# Tuning a helical minibinder against a RelE/ParE family toxin

The starting design is a 94-residue minibinder that lays its first two helices against a Cytophagia toxin of the type II toxin-antitoxin RelE/ParE family.

Target: MNSYQVVILKEAAVDLESSIDWYEQQKIGLGLNFLLEFEGIADWLGHNPFLCQESFLFIRKALFPNYPYSIFYAVDEIGFRAEIIAVLHQRINPDEIKKRINFL

Starting binder: MSKKKVKIGDKEYDEEEARVLVMAYYYKDLRRLINDIKILLKEVVEALSKIDKDDYKAIIKKYVDLRSKAPPSEEEMKELIKEVKKLLDKAESQ

Computed backbone of the complex, before any changes:
Amino acid sequence: MNSYQVVILKEAAVDLESSIDWYEQQKIGLGLNFLLEFEGIADWLGHNPFLCQESFLFIRKALFPNYPYSIFYAVDEIGFRAEIIAVLHQRINPDEIKKRINFL
Amino acid sequence: MSKKKVKIGDKEYDEEEARVLVMAYYYKDLRRLINDIKILLKEVVEALSKIDKDDYKAIIKKYVDLRSKAPPSEEEMKELIKEVKKLLDKAESQ
Repeated sequence: MNSYQVVILKEAAVDLESSIDWYEQQKIGLGLNFLLEFEGIADWLGHNPFLCQESFLFIRKALFPNYPYSIFYAVDEIGFRAEIIAVLHQRINPDEIKKRINFL
Repeated sequence: MSKKKVKIGDKEYDEEEARVLVMAYYYKDLRRLINDIKILLKEVVEALSKIDKDDYKAIIKKYVDLRSKAPPSEEEMKELIKEVKKLLDKAESQ
């Protein structure tokens, strides 16, 4: 019914740019496909902000269906926002997420 | 600690909550522009072989930068829409 606004925080935008650039180096257009899959997940999160399990301290994790990446986000119930904190390869140390929470 | 209450519909909110709700509501037109850009980007995928690679990279970079703003600039969104449409029109004419 009501959807949450999906906000991409600056560090998550840097993550996206880095991942897109890497996939474009592998094959032209692959980075745009990655970005469009990200946007599909973001739209789904806006409509289903609470369905993904919490990973750590109210941070929720959504998986890419076709890439070994995860989206980490927090829900701001007061602001009706899903705030995307990170977009990281699944092998990245979870301490990276903790560092970003400390900057909030 | 005690803050003013603001009534929106049948519910009461504190002032900060109300401000955030008004911001979220105000975004609906900006959200439409973001959706328009996303649709155009899907068309770029379909026309990729006909699109200049430097133009393609520039559009992606502009979109990600725009998407990271809260709120995105309406003028920047409209400019990006024009830019992508122009690129797609050029691709169609080849």

All structures here are computed, and every binding outcome is a prediction with no affinity measurement behind it.

Binder helix 1 runs from the target's Gly79 and Gln5, past Glu39, Leu36 and Leu32, to the loop residue Ile28. Helix 2 comes back over the target's Ile20 and Leu35, with polar contacts to Glu24, Glu39 and the Val6 backbone.

## 1. Lys38Glu and Val45Leu

This mutant is predicted to bind far more weakly than the starting design, and cannot be placed reliably. Binder Lys38 lay against target Glu39, so glutamate may bring like charges together. Leucine also adds bulk where Val45 met target Leu32, and either substitution could be responsible.

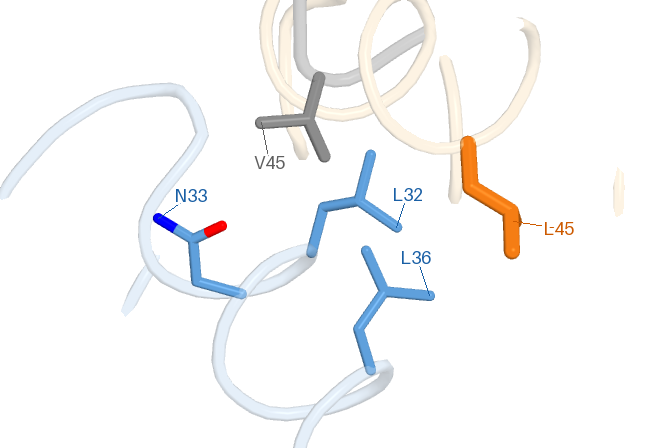
Val45Leu laid onto the earlier pose, with the old side chain gray, the new one orange, and target Leu32, Asn33 and Leu36 blue. Each close-up shows one of several predicted models, with close polar atoms joined by dashes; a bond that most other predictions lack is treated as absent in the text.

## 2. Val20Thr, Ala24Ser and Tyr63Arg

In predicted binding, these are a large step backward, leaving no trustworthy pose. Binder Tyr63 covered target Leu35 and hydrogen-bonded to Glu39; arginine suits the acid but may replace the ring poorly. Threonine also adds polarity where Val20 touched target Ile78 and Gly79. Ala24 had no lasting contact.

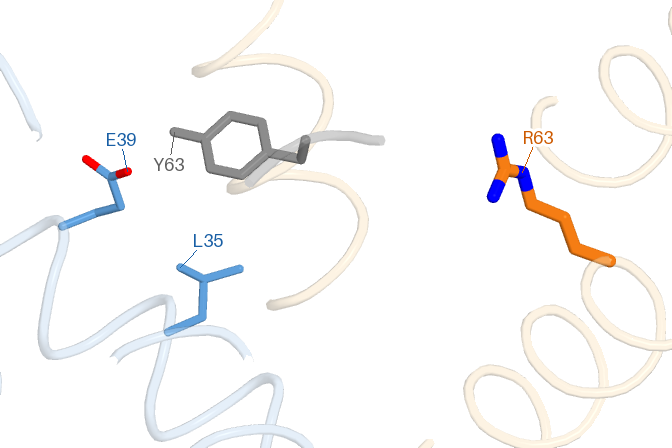
Tyr63Arg laid onto the earlier pose, beside target Leu35 and Glu39.

## 3. Leu21Ile, Leu48Asn and Ser68Val

Against the starting design, this mutant likely ties on predicted binding, so it is not kept. In a different pose, binder Ile21 gains contact with target Ile8 and Phe38, and Val68 settles against Ile8, which serine only grazed. Asn48 mostly gives up leucine's contact with target Ile28. Gains and losses may cancel.

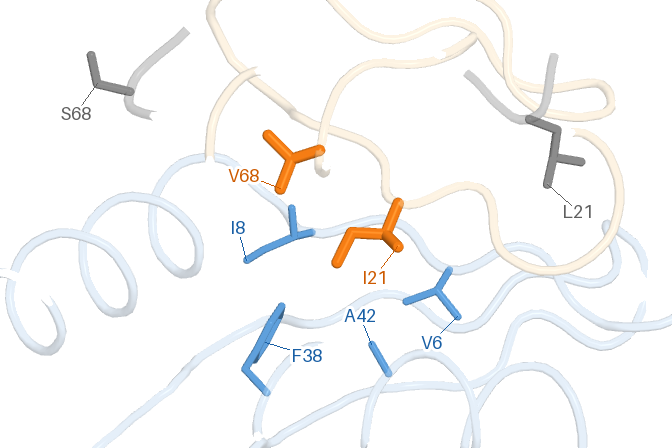
Leu21Ile and Ser68Val, with the old binder laid onto the new pose, near target Val6, Ile8, Phe38 and Ala42.

## 4. Lys42Phe, Val64Lys and Arg67Tyr

Predicted binding is far weaker than that of the starting design, and the docking is uncertain. Tyrosine cannot reproduce binder Arg67's salt bridge to target Glu39, and puts its hydrogen bond to the Val6 backbone at risk. Lys64 brings length and charge where valine fitted among target Ala13, Glu17 and Leu35. Phe42 replaces a lysine resting on target Leu36.

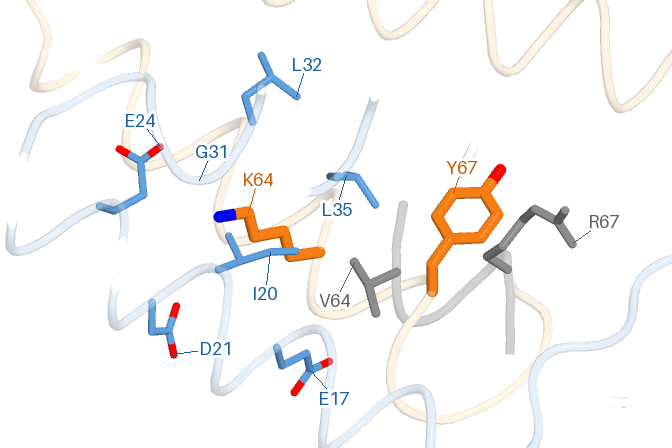
Val64Lys and Arg67Tyr laid onto the earlier pose, with target residues including Glu17, Ile20 and Leu35.

## 5. Tyr25Lys and Ala70Ser

This pair is a predicted improvement and is carried forward as the best design so far. The contacts do not explain why: binder position 25 engages the target neither before nor after, and Ser70, in a loop, loses alanine's faint touch on target Val7.

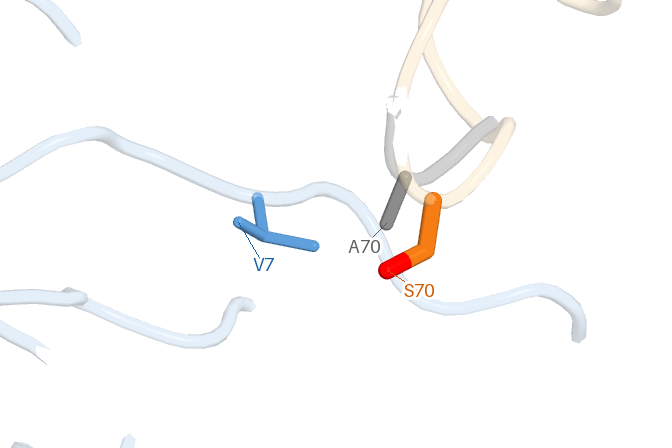
Ala70Ser near target Val7.

## 6. Ile34His and Val64Tyr

Against the best design so far, this mutant likely loses heavily on predicted binding, with no dependable pose. Binder Ile34 only brushed target Gln5 and Glu39, whereas Val64 nestled against Ala13, Glu17 and Leu35. As with lysine earlier, a larger residue may not fit at 64, though neither was tested alone.

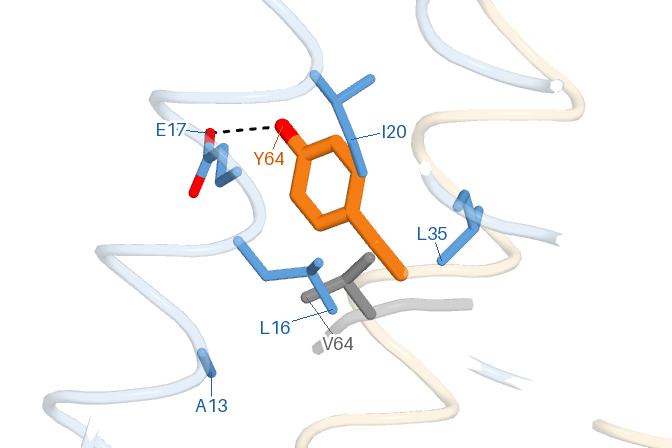
Val64Tyr among target Ala13, Leu16, Glu17, Ile20 and Leu35.

## 7. Val44Ile, Asp65Glu and Ser68Lys

Computed binding is much weaker than that of the best design so far. The pose shifts, and binder Lys68 meets target Ala13 and makes a backbone-to-backbone hydrogen bond with Ile8. However, Ile44 loses valine's contact with target Leu32, and binder Lys61 loses a salt bridge to Glu17. Glu65, like the aspartate before it, leaves a negative charge near that target acid.

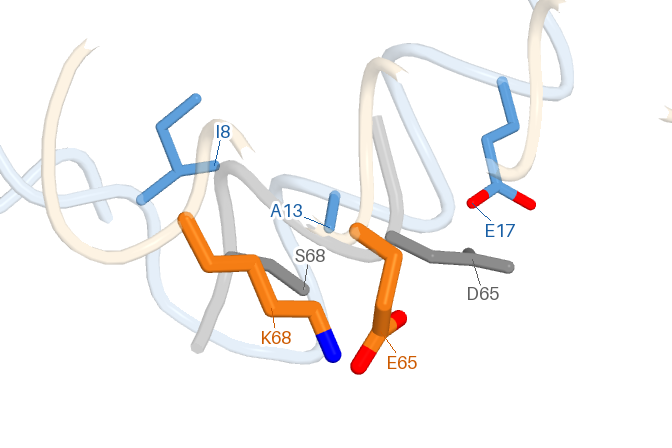
Ser68Lys and Asp65Glu near target Ile8, Ala13 and Glu17.

## 8. Val22Ile, Val45Gln and Leu66Ile

In predicted binding this is an improvement, and all three substitutions join the best design so far. Binder Gln45 keeps the contact with target Leu32, while its amide adds a hydrogen bond to Asn33 that valine's side chain could not make. Binder Val44 lets go of Leu32. Positions 22 and 66 stay clear of the target, so glutamine is a plausible but unisolated source of the gain.

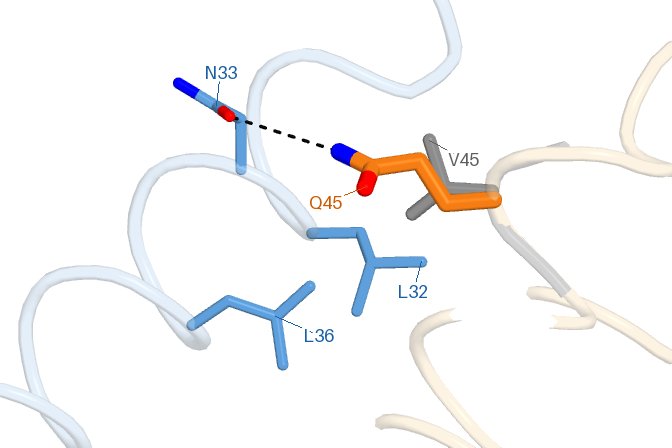
Val45Gln beside target Leu32, Asn33 and Leu36.

## 9. Ala47Asn and Lys53Asn

The prediction is a likely tie, and the best design so far stands. Binder position 47 remains off the interface, and Asn53 rests against target Ile28 as lysine did, suggesting that this contact needs no positive charge.

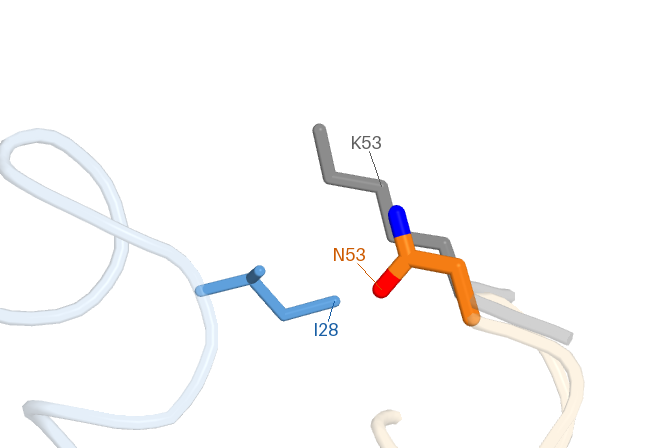
Lys53Asn beside target Ile28.

## 10. Tyr27Leu and Leu48Gln

This mutant is expected to bind far more weakly than the best design so far. Binder Tyr27 lay against target Gln5 and Phe80 and hydrogen-bonded to the Gly79 backbone; leucine retains only Gln5. Gln48 keeps touching target Ile28 and hydrogen-bonds to the Ile28 and Gly29 backbone. Meanwhile binder Gln45 trades target Asn33 for the Gly29 backbone, and binder Lys53 and Tyr56 leave Ile28. The new hydrogen bonds apparently do not cover the losses.

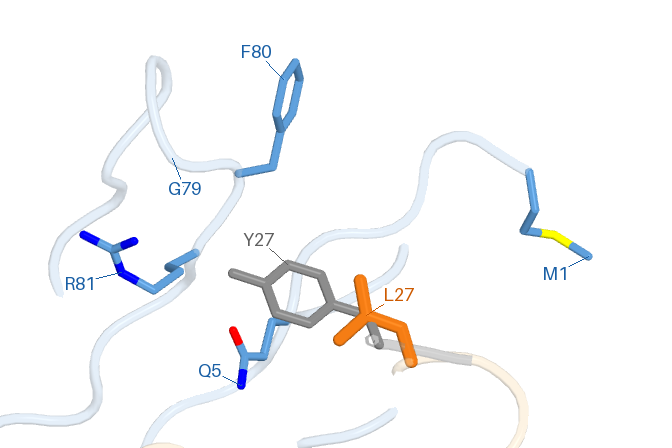
Tyr27Leu near target Gln5, Gly79, Phe80 and Arg81.

## 11. Tyr27Met and Arg67Asp

These substitutions are a large step backward in predicted binding, and no convincing pose emerges. Methionine lacks the ring and hydroxyl that binder Tyr27 offered the target's Phe80 and Gly79. Asp67 reverses the charge that paired with target Glu39, and is probably too short to reach Val6 and Ile8.

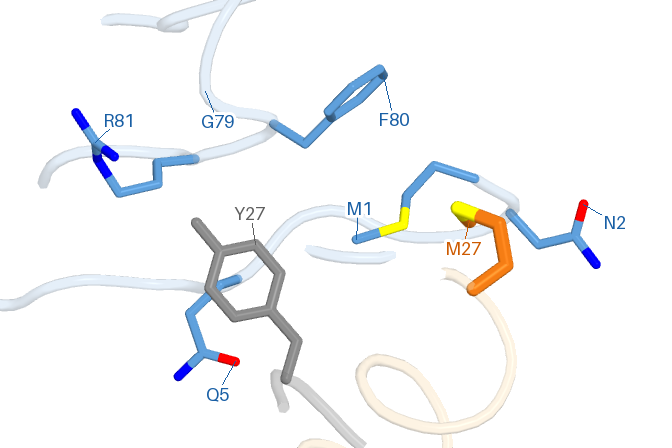
Tyr27Met laid onto the earlier pose, near target Gln5, Gly79 and Phe80.

## 12. Arg31Met, Tyr56Glu and Ile60Thr

Against the best design so far, this mutant likely loses by a wide margin, and its predicted placement is unreliable. Binder Tyr56 hydrogen-bonded to target Glu24 and covered Ile28 and Leu32; glutamate would set acid against acid. Thr60 offers target Ile20 and Leu35 less hydrophobic surface than isoleucine. Binder Arg31 was only skimming target residues 3 to 5.

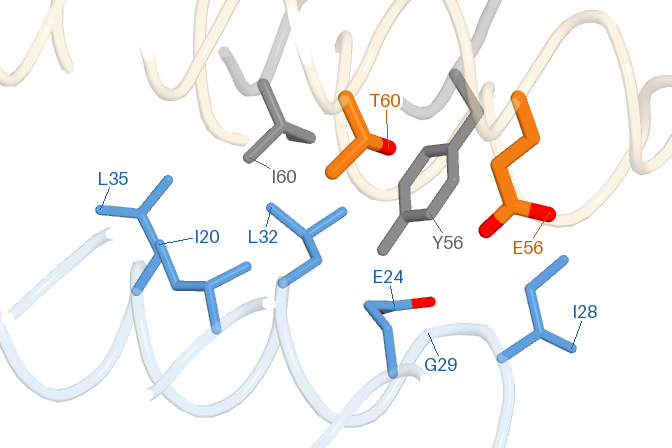
Tyr56Glu and Ile60Thr laid onto the earlier pose, near target Ile20, Glu24, Ile28, Leu32 and Leu35.

## 13. Tyr27Ser, Lys61Gln and Glu76Ser

Modelled binding is far weaker than that of the best design so far. Binder Ser27 only grazes target Gln5 and loses Gly79 and Phe80, so a hydroxyl without tyrosine's reach seems insufficient. Neutral Gln61 gives up the salt bridge to target Glu17. Position 76, in binder helix 3, stays off the interface.

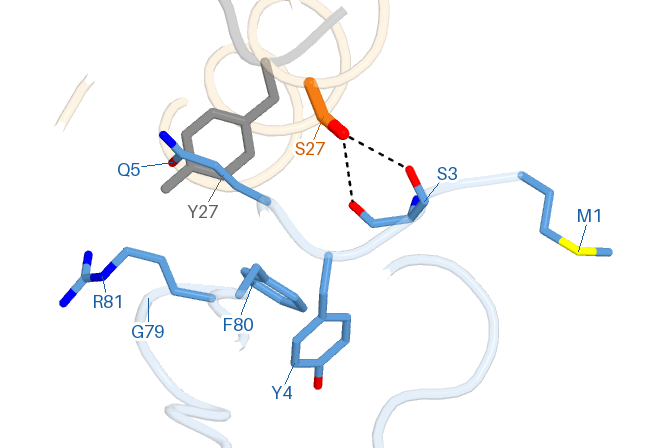
Tyr27Ser near target Gln5, Gly79 and Phe80.

## 14. Ala47Asn and Glu76Asp

Predicted binding neither gains nor loses, and the pair is not adopted. Neither binder position engages the target before or after. Binder Leu30 picks up a contact with target Gln5, without evident benefit.

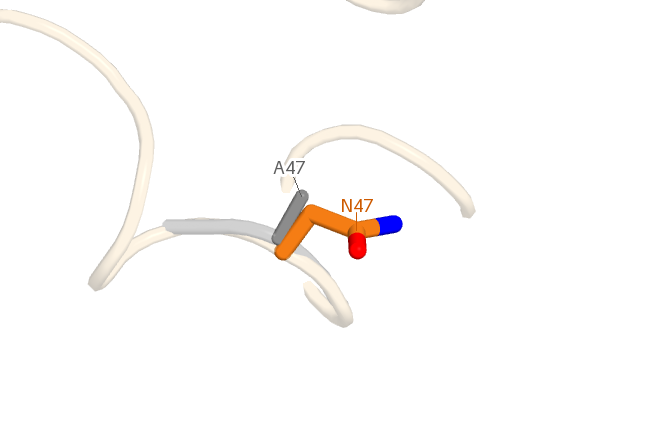
Ala47Asn, with no target residue close enough to draw.

## 15. Tyr26Glu, Lys53Asn and Val84Ile

This mutant likely ties in predicted binding, leaving the best design so far unchanged. Binder Asn53 again preserves the contact with target Ile28, and positions 26 and 84 make no lasting contact with either side chain.

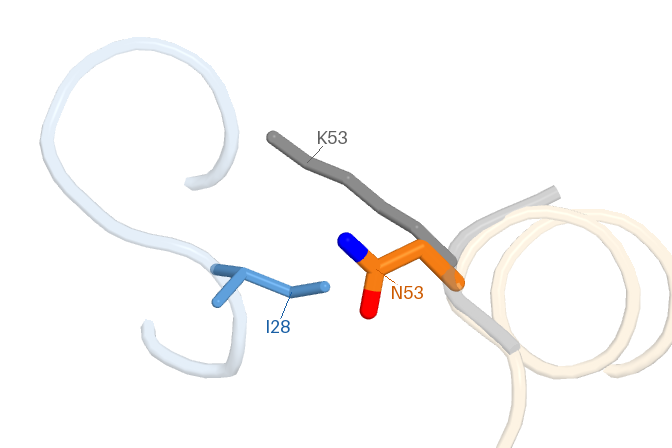
Lys53Asn next to target Ile28.

## 16. Met23Ala and Gln45Asn

Binding is predicted to be far weaker than that of the best design so far. Binder Asn45 keeps both the contact with target Leu32 and the hydrogen bond to Asn33. Ala23, however, loses methionine's contact with target Phe80, and binder Tyr27 comes away from Phe80 and Gly79. Methionine may help to seat the tyrosine.

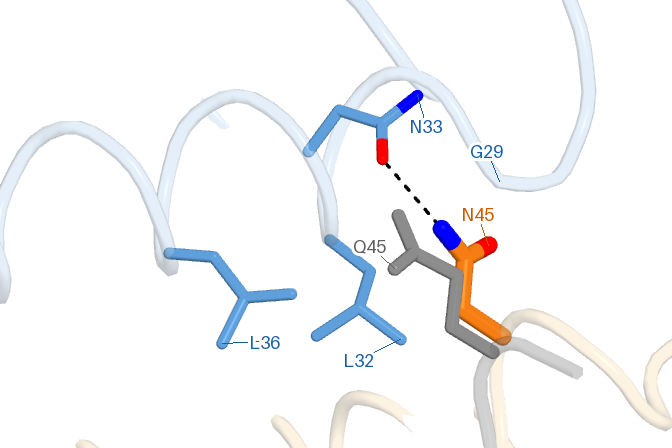
Gln45Asn near target Gly29, Leu32, Asn33 and Leu36.

## 17. Met23Ala, Lys53Ala and Ser68Lys

In predicted binding this is a step backward from the best design so far. Binder positions 23 and 27 suffer the same losses as in the previous mutant, supporting a link between them. Ala53 scarcely reaches target Ile28, and binder Leu48 leaves it. Lys68 contacts target Ala13 and forms a salt bridge with Glu17, while binder Gln45 gains target Leu36; these gains may soften the loss.

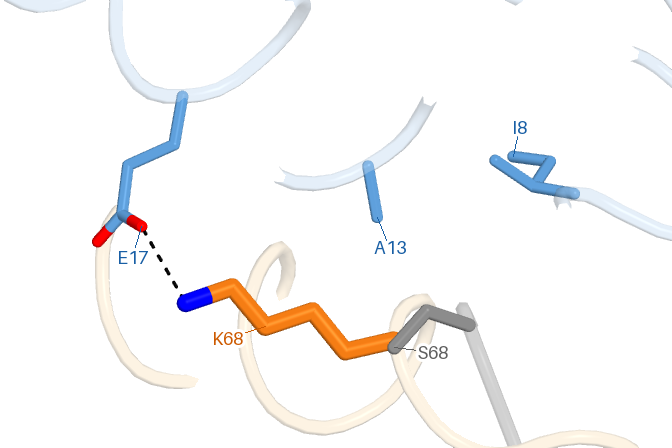
Ser68Lys near target Ile8, Ala13 and Glu17.

## The resulting design

The best design overall is mutant 8, carrying Val22Ile, Tyr25Lys, Val45Gln, Leu66Ile and Ala70Ser. It is predicted to bind far better than the start, with a confidently modelled interface.

Final binder: MSKKKVKIGDKEYDEEEARVLIMAKYYKDLRRLINDIKILLKEVQEALSKIDKDDYKAIIKKYVDIRSKSPPSEEEMKELIKEVKKLLDKAESQ

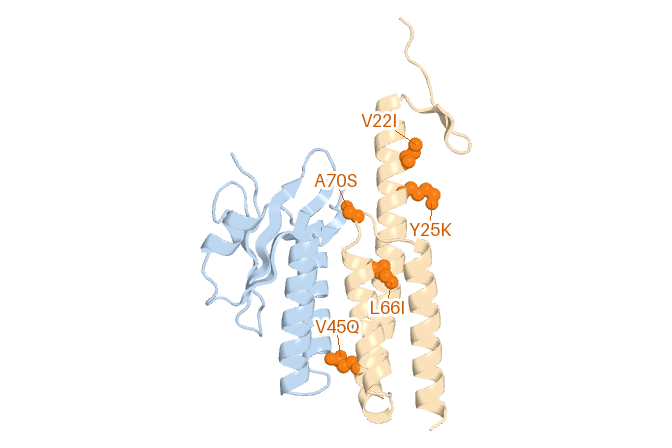
The final complex, with the target pale blue, the binder pale orange and the side chains that differ from the start as orange spheres.

## What this target wants

Because substitutions came in groups, preferences at single positions are inferences. The predictions favor a hydrophobic center, with binder Ile60 and a compact Val64 over target Ile20 and Leu35. Around it they favor residues that combine nonpolar contact with a hydrogen bond: binder Tyr56 at target Glu24, Tyr63 at Glu39, and Gln45 at Leu32 and Asn33.

The target's acids appear to want positive partners, with binder Lys61 at Glu17, and Arg67 and Lys38 at Glu39. Target Gly79 and Phe80 seem best served by binder Tyr27 with Met23 alongside. At target Ile28, binder Leu48 supplies hydrophobic contact, and position 53 accepts lysine or asparagine.

The predictions argue against acids at binder positions 38, 56 and 67, large residues at 64, shortening Met23, and trading away the interface tyrosines. A new contact seems worth having only if the existing ones survive.